The target was a cytokinin riboside 5'-monophosphate phosphoribohydrolase from Micromonosporaceae. Its binding site combined loops, helix ends and strands, offering exposed backbone, a cluster of acidic side chains and a small nonpolar patch.

Target sequence: MAAICVFCASSTTLAPGFLNLATATGAALAEAGHVLVSGGGRVGMMGAVAAGARGAGGHTVGIIPRQLQDREVADLDADELVVTETMADRKTLLIERSDAFVVLPGGLGTLDELFEVWTVAGLGFHPKPIIVVNADGFYDGLLAWLDRAVADGMVRADAVKAVTVVGDLDAALALL

Starting minibinder, 74 residues: MKYSPEMRRVLRAFNRAARALKAEGKKKGEEVAEQVREVHRKYFYKALKAPNAEEAKKIAEKGLREMREVLKNN

In silico complex, binder last:
Amino acid sequence: MAAICVFCASSTTLAPGFLNLATATGAALAEAGHVLVSGGGRVGMMGAVAAGARGAGGHTVGIIPRQLQDREVADLDADELVVTETMADRKTLLIERSDAFVVLPGGLGTLDELFEVWTVAGLGFHPKPIIVVNADGFYDGLLAWLDRAVADGMVRADAVKAVTVVGDLDAALALL
Amino acid sequence: MKYSPEMRRVLRAFNRAARALKAEGKKKGEEVAEQVREVHRKYFYKALKAPNAEEAKKIAEKGLREMREVLKNN
Repeated sequence: MAAICVFCASSTTLAPGFLNLATATGAALAEAGHVLVSGGGRVGMMGAVAAGARGAGGHTVGIIPRQLQDREVADLDADELVVTETMADRKTLLIERSDAFVVLPGGLGTLDELFEVWTVAGLGFHPKPIIVVNADGFYDGLLAWLDRAVADGMVRADAVKAVTVVGDLDAALALL
Repeated sequence: MKYSPEMRRVLRAFNRAARALKAEGKKKGEEVAEQVREVHRKYFYKALKAPNAEEAKKIAEKGLREMREVLKNN
């Protein structure tokens, strides 16, 4: 039994396939006996992950900064909802409360969280697994950028090893 | 082996039953709801650390009784 943090989109205007992936991710984590840790919002994929986990009987922990409670619509149905003073505190607590990270398709907030946990792992501050679900090639552009950044010396090749990229949810679950 | 199927069933059943009691707490007010949530959290983590499913079930059952007592007294 592990605490798994899911980073994903919170936008309200997403194609159904993204919402379905998020719901399935939450349900699968709960069925495997994992605790879900999330950003604590009720909108978009973030809300769908939490609803999927609860629907399958999972325990849900939300961590939301005071400033975003209205924008992300704080998930009052979470089994634990922690309100932080700042976005920086939220990211720190997401890392502290989690044993592994699953990154689903998302926007700038998702990448902010991904790069925070990735950088900290690359500096050796935690050994926790980071799994990027490159569903339908969503992250192909980011990975191409990463190849260029490594080739040009902006990112160390060994830092890339802190993240595992997989093609679907089943592959991600196998690594947890 | 990280988790037995029996342990997973116990913890999921506990969470489902606890959610029903938390919904009842909300009807009585936010302060009551928070008391029920705190009891659930306490016993969830105790049950999670139990050595086997049978002990986890005993812990979960005690947690449910405490949540019901909170509701009864409010």

The binder met this site mainly with two helices. Helix 1 ran past the target's G33 and G57 loops toward D77 and D79, while helix 2 lay against the target's V35, H59 and E80. All structures and binding effects here were computed, not measured, and may be mistaken. Each trial altered the reference, meaning the best design up to that point.

## Trial 1: Position 15

Changing N to V at position 15, in helix 1, was predicted to diminish binding sharply. N15 had hydrogen-bonded to the backbone of the target's G57, and the variant could not be placed reliably on the target. Valine's side chain cannot make that bond, a likely reason for the drop. N15 stayed.

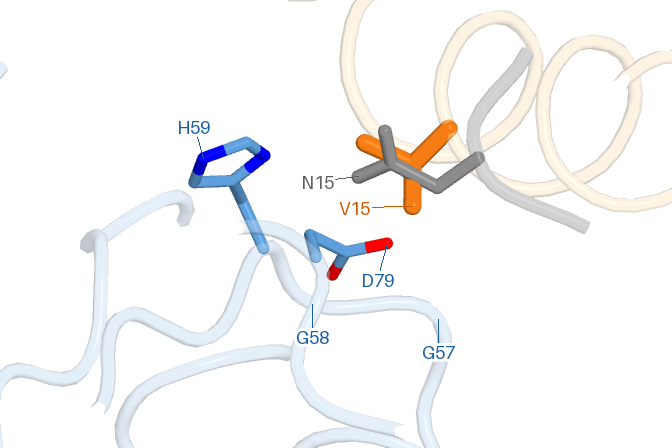
N to V at position 15 near target G57, G58 and H59, with the old side chain gray, the new one orange and target residues blue. Throughout, dashed lines are the polar contacts of just the one model drawn; the text goes by what most predictions agree on, which may be fewer bonds.

## Trial 2: Position 8

The substitution of R to N at position 8 was inferior by the score. From early in helix 1, R8 had rested against the target's A32 and G33. Asparagine may have been too short to reach them, though the variant's placement was uncertain. The reference was unchanged.

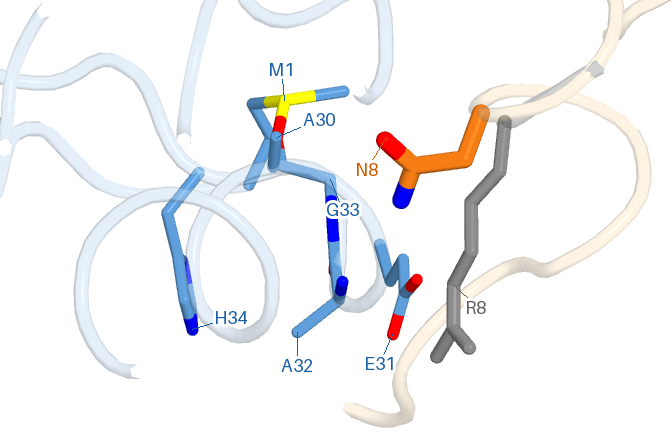
R to N at position 8, overlaid on the earlier pose beside target A32 and G33.

## Trial 3: Positions 3 and 22

Together, Y to P at position 3 and K to R at position 22 were expected to enhance affinity. In the binder's opening loop, proline touched the target's M1 as tyrosine had. In helix 1, R22 kept lysine's salt bridge to target D79 and added hydrogen bonds to the backbone of D77 and A78. Elsewhere, binder R37 gained a bond to the A78 backbone, while binder H40 eased away from D79.

Arginine's broad tip can donate hydrogen bonds in several directions, which may have suited this loop, but neither substitution was tested alone. Both entered the reference.

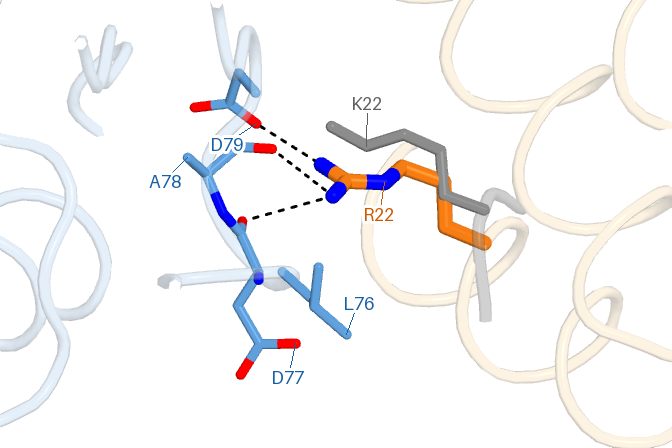
K to R at position 22 beside target L76, D77, A78 and D79.

## Trial 4: Position 8

Swapping R to P at position 8 was expected to reduce affinity greatly. In the reference, R8 lay against target A32 and G33 and bonded to the backbone of E31. The variant had no dependable binding geometry and was dropped. Proline lacks a backbone NH, so it probably disturbed helix 1 as well as removing arginine's reach.

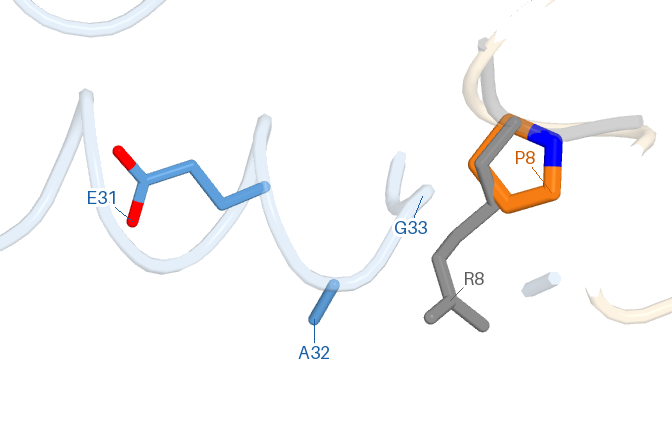
R to P at position 8, overlaid on the earlier pose near target E31, A32 and G33.

## Trial 5: Position 37

In helix 2, R to W at position 37 was predicted to diminish binding. Arginine had bonded to the backbone of target L76 and A78, whereas tryptophan leaned on D79 and bonded to its backbone. Binder R22 lost its salt bridge to D79, suggesting that the bulky ring unsettled its neighbors. Binder R19 also moved away from the like-charged target R54, but any relief was apparently insufficient. R37 remained.

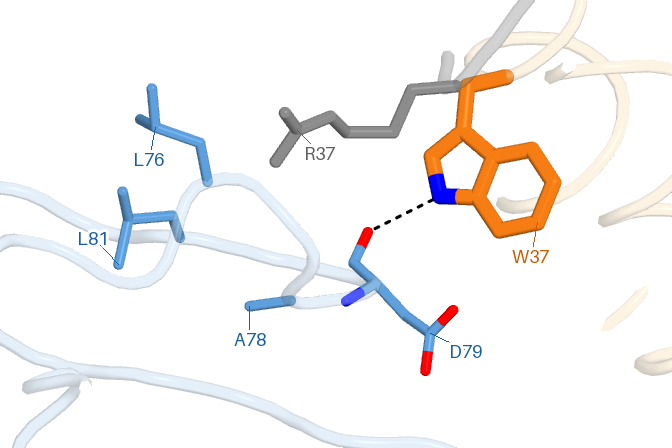
R to W at position 37 with target L76, A78 and D79.

## Trial 6: Position 19

A variant with R to H at position 19, in helix 1, was inferior by the score. R19 had formed a salt bridge with target D79, bonded to the G58 backbone and lain against R54 despite their shared charge. Histidine is shorter and mostly neutral, so it probably could not span these partners. Its own contacts were uncertain, and it was not kept.

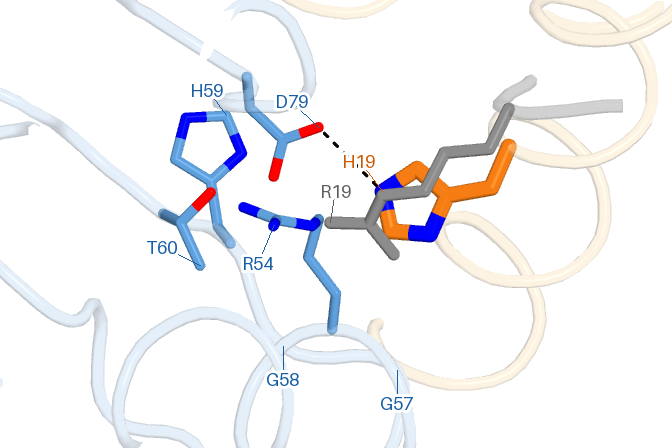
R to H at position 19 among target R54, G58 and D79.

## Trial 7: Position 45

Changing Y to D at position 45, in helix 2, was expected to reduce affinity. Tyrosine had rested on target E80 and hydrogen-bonded to it. Aspartate found no consistent partner, and binder R37 lost its bond to the target's A78 backbone. A short, negative side chain was plausibly a poor neighbor for glutamate. The reference kept Y45.

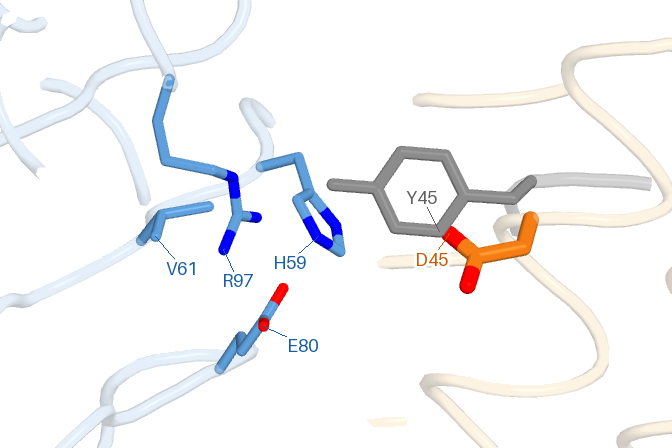
Y to D at position 45 near target E80 and R97.

## Trial 8: Position 11

The substitution of L to E at position 11, in helix 1, was far inferior by the score. Leucine had only grazed target G57, so direct contacts did not explain the result. The variant gave no trustworthy complex and was set aside. One possibility is that glutamate put a charge in a sheltered spot.

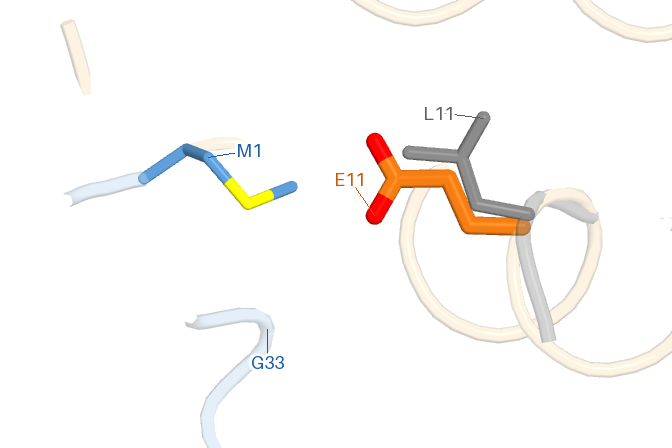
L to E at position 11, overlaid on the earlier pose with target M1 and G33.

## Trial 9: Position 19

With R to T at position 19, binding was predicted to diminish steeply. No reliable arrangement emerged to replace arginine's contacts with target R54, G58 and D79. Like histidine, threonine lacks arginine's length and steady positive charge. It is also smaller and less suited to a helix, which may explain the larger penalty. R19 was retained.

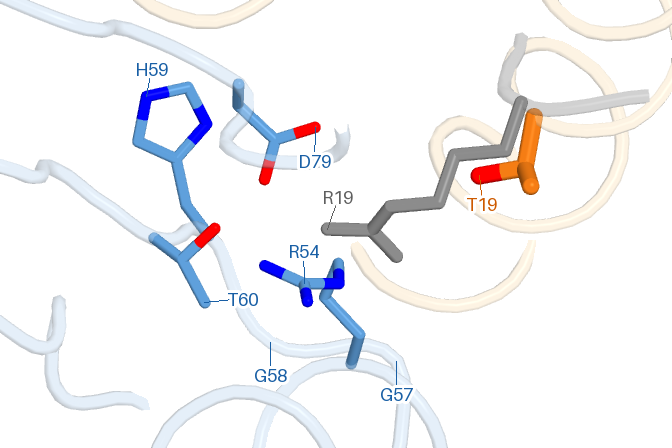
R to T at position 19, overlaid on the earlier pose near target R54, G58 and D79.

## Trial 10: Position 44

Switching F to T at position 44, in helix 2, was expected to reduce affinity severely. The phenyl ring had covered V35 and H59 on the target's strands. Small, polar threonine probably left that patch exposed, although the model could not settle where this variant sat. F44 stayed.

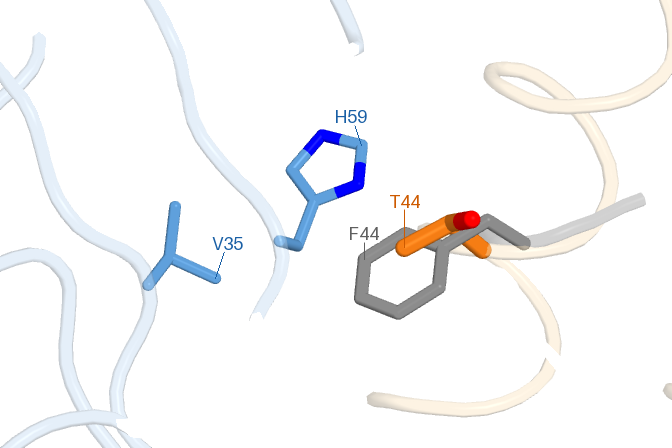
F to T at position 44 beside target V35 and H59.

## Trial 11: Position 40

Changing H to K at position 40, in helix 2, was predicted to boost binding strongly. Histidine had only brushed target D79. Lysine formed a salt bridge with it, and also lay against target H59 and hydrogen-bonded to it. Binder R22 gave up its own bridge to D79 and shifted a backbone bond from target D77 to L76.

A flexible chain with a positive tip seemed well matched to the space between the ring and the acid. K40 joined the reference.

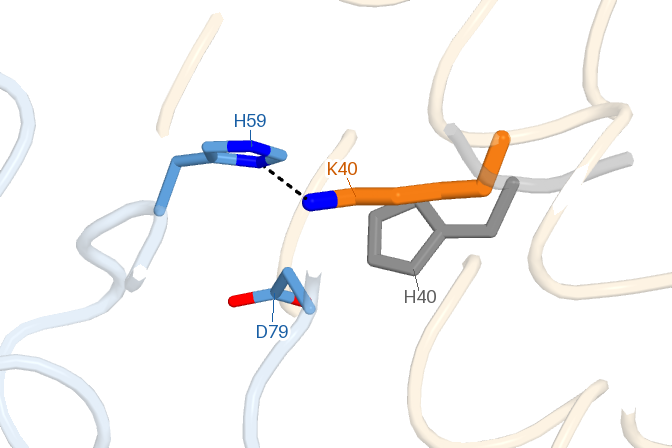
H to K at position 40 with target H59 and D79.

## Trial 12: Position 48

Late in helix 2, L to A at position 48 was superior by the score. Both residues touched target M1, but with alanine present, binder F44 reached M1 too. Binder K40 settled against target D79, while binder R12 lost its packing against E31. The smaller side chain may have let helix 2 sit closer, and it was carried forward.

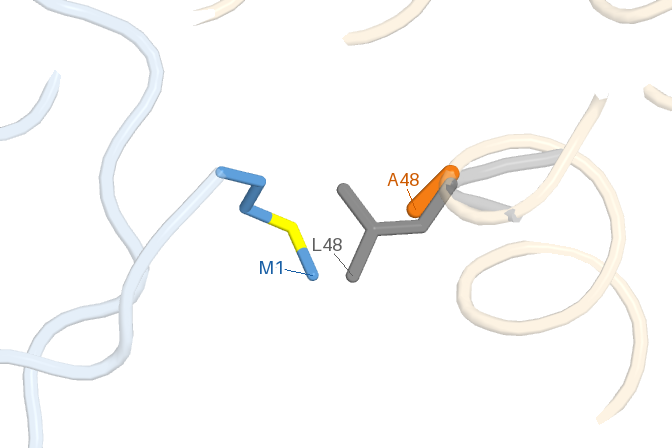
L to A at position 48 next to target M1.

## Trial 13: Position 26

Exchanging K to R at position 26, in helix 1, left predicted affinity about the same. Either residue formed a salt bridge with target D77, suggesting that the two positive groups served equally well. The reference kept K26.

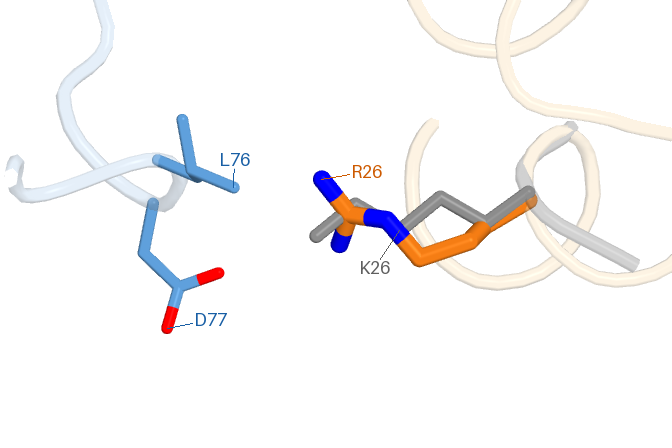
K to R at position 26 near target L76 and D77.

## Trial 14: Position 41

The substitution of R to V at position 41, in helix 2, was expected to enhance affinity. Arginine had leaned on target E80 without forming a salt bridge, and valine preserved that contact. Binder R12 traded a backbone bond to target E31 for one to A56 and packed against E31 again. Binder R22 regained its bond to the D77 backbone, while R37 lost its bond to target A78.

Valine may have supplied similar packing with less flexibility to give up, but the contacts offered no clear explanation. V41 was adopted.

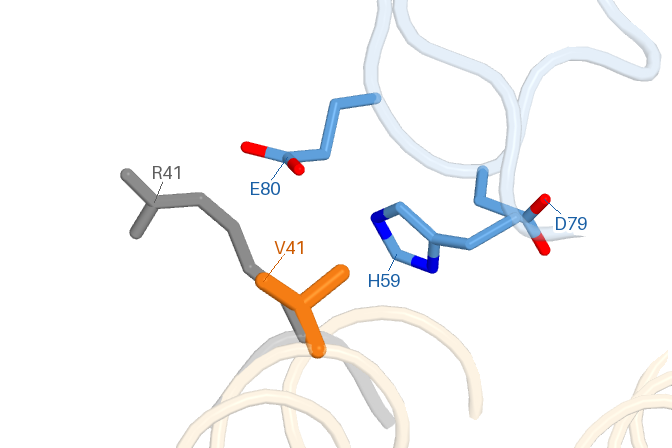
R to V at position 41 with target H59, D79 and E80.

## Trial 15: Positions 11 and 16

Pairing L to M at position 11 with R to K at position 16, both in helix 1, gave a design roughly level by the score. Methionine grazed target G57 just as leucine had. Lysine lost arginine's contact with G57 and its bond to the A56 backbone, and binder R12 went back to bonding with target E31, giving up its packing there and its bond to A56. Those contacts may have mattered little, or the substitutions may have offset each other. Neither was kept.

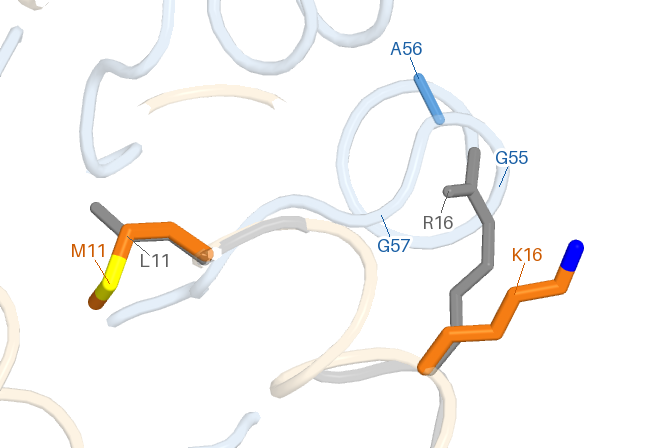
L to M at position 11 and R to K at position 16 near target G55, A56 and G57.

## The resulting design

The best design was the reference from trial 14, far superior to the start by the score and with a confidently modelled interface. It carried P3, R22, K40, V41 and A48.

Final sequence: MKPSPEMRRVLRAFNRAARALRAEGKKKGEEVAEQVREVKVKYFYKAAKAPNAEEAKKIAEKGLREMREVLKNN

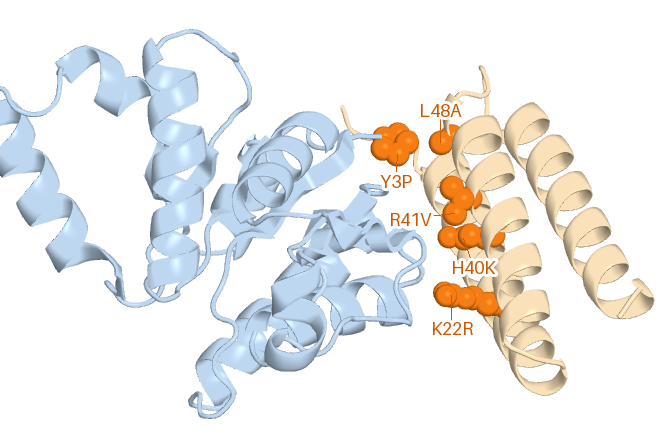
The whole final complex, with the target pale blue, the binder pale orange and side chains that differ from the start as orange spheres.

## What this target wanted

The predictions favored long, positive binder side chains around the target's acidic loop, above all R19 and K40 at D79, with either lysine or arginine at position 26 facing D77. They also favored hydrogen-bond donors for exposed target backbone, notably N15 at G57 and possibly R22 along L76 to A78, and the reach of R8 across A32 and G33.

On helix 2, the preferred residues were aromatic F44 over target V35 and H59 and Y45 at E80, flanked by compact V41 and A48. Binder position 11 appeared to suit a nonpolar residue. The predictions argued against proline at position 8, acids at 11 or 45, tryptophan at 37, valine at 15, and shorter side chains at 8, 19 or 44.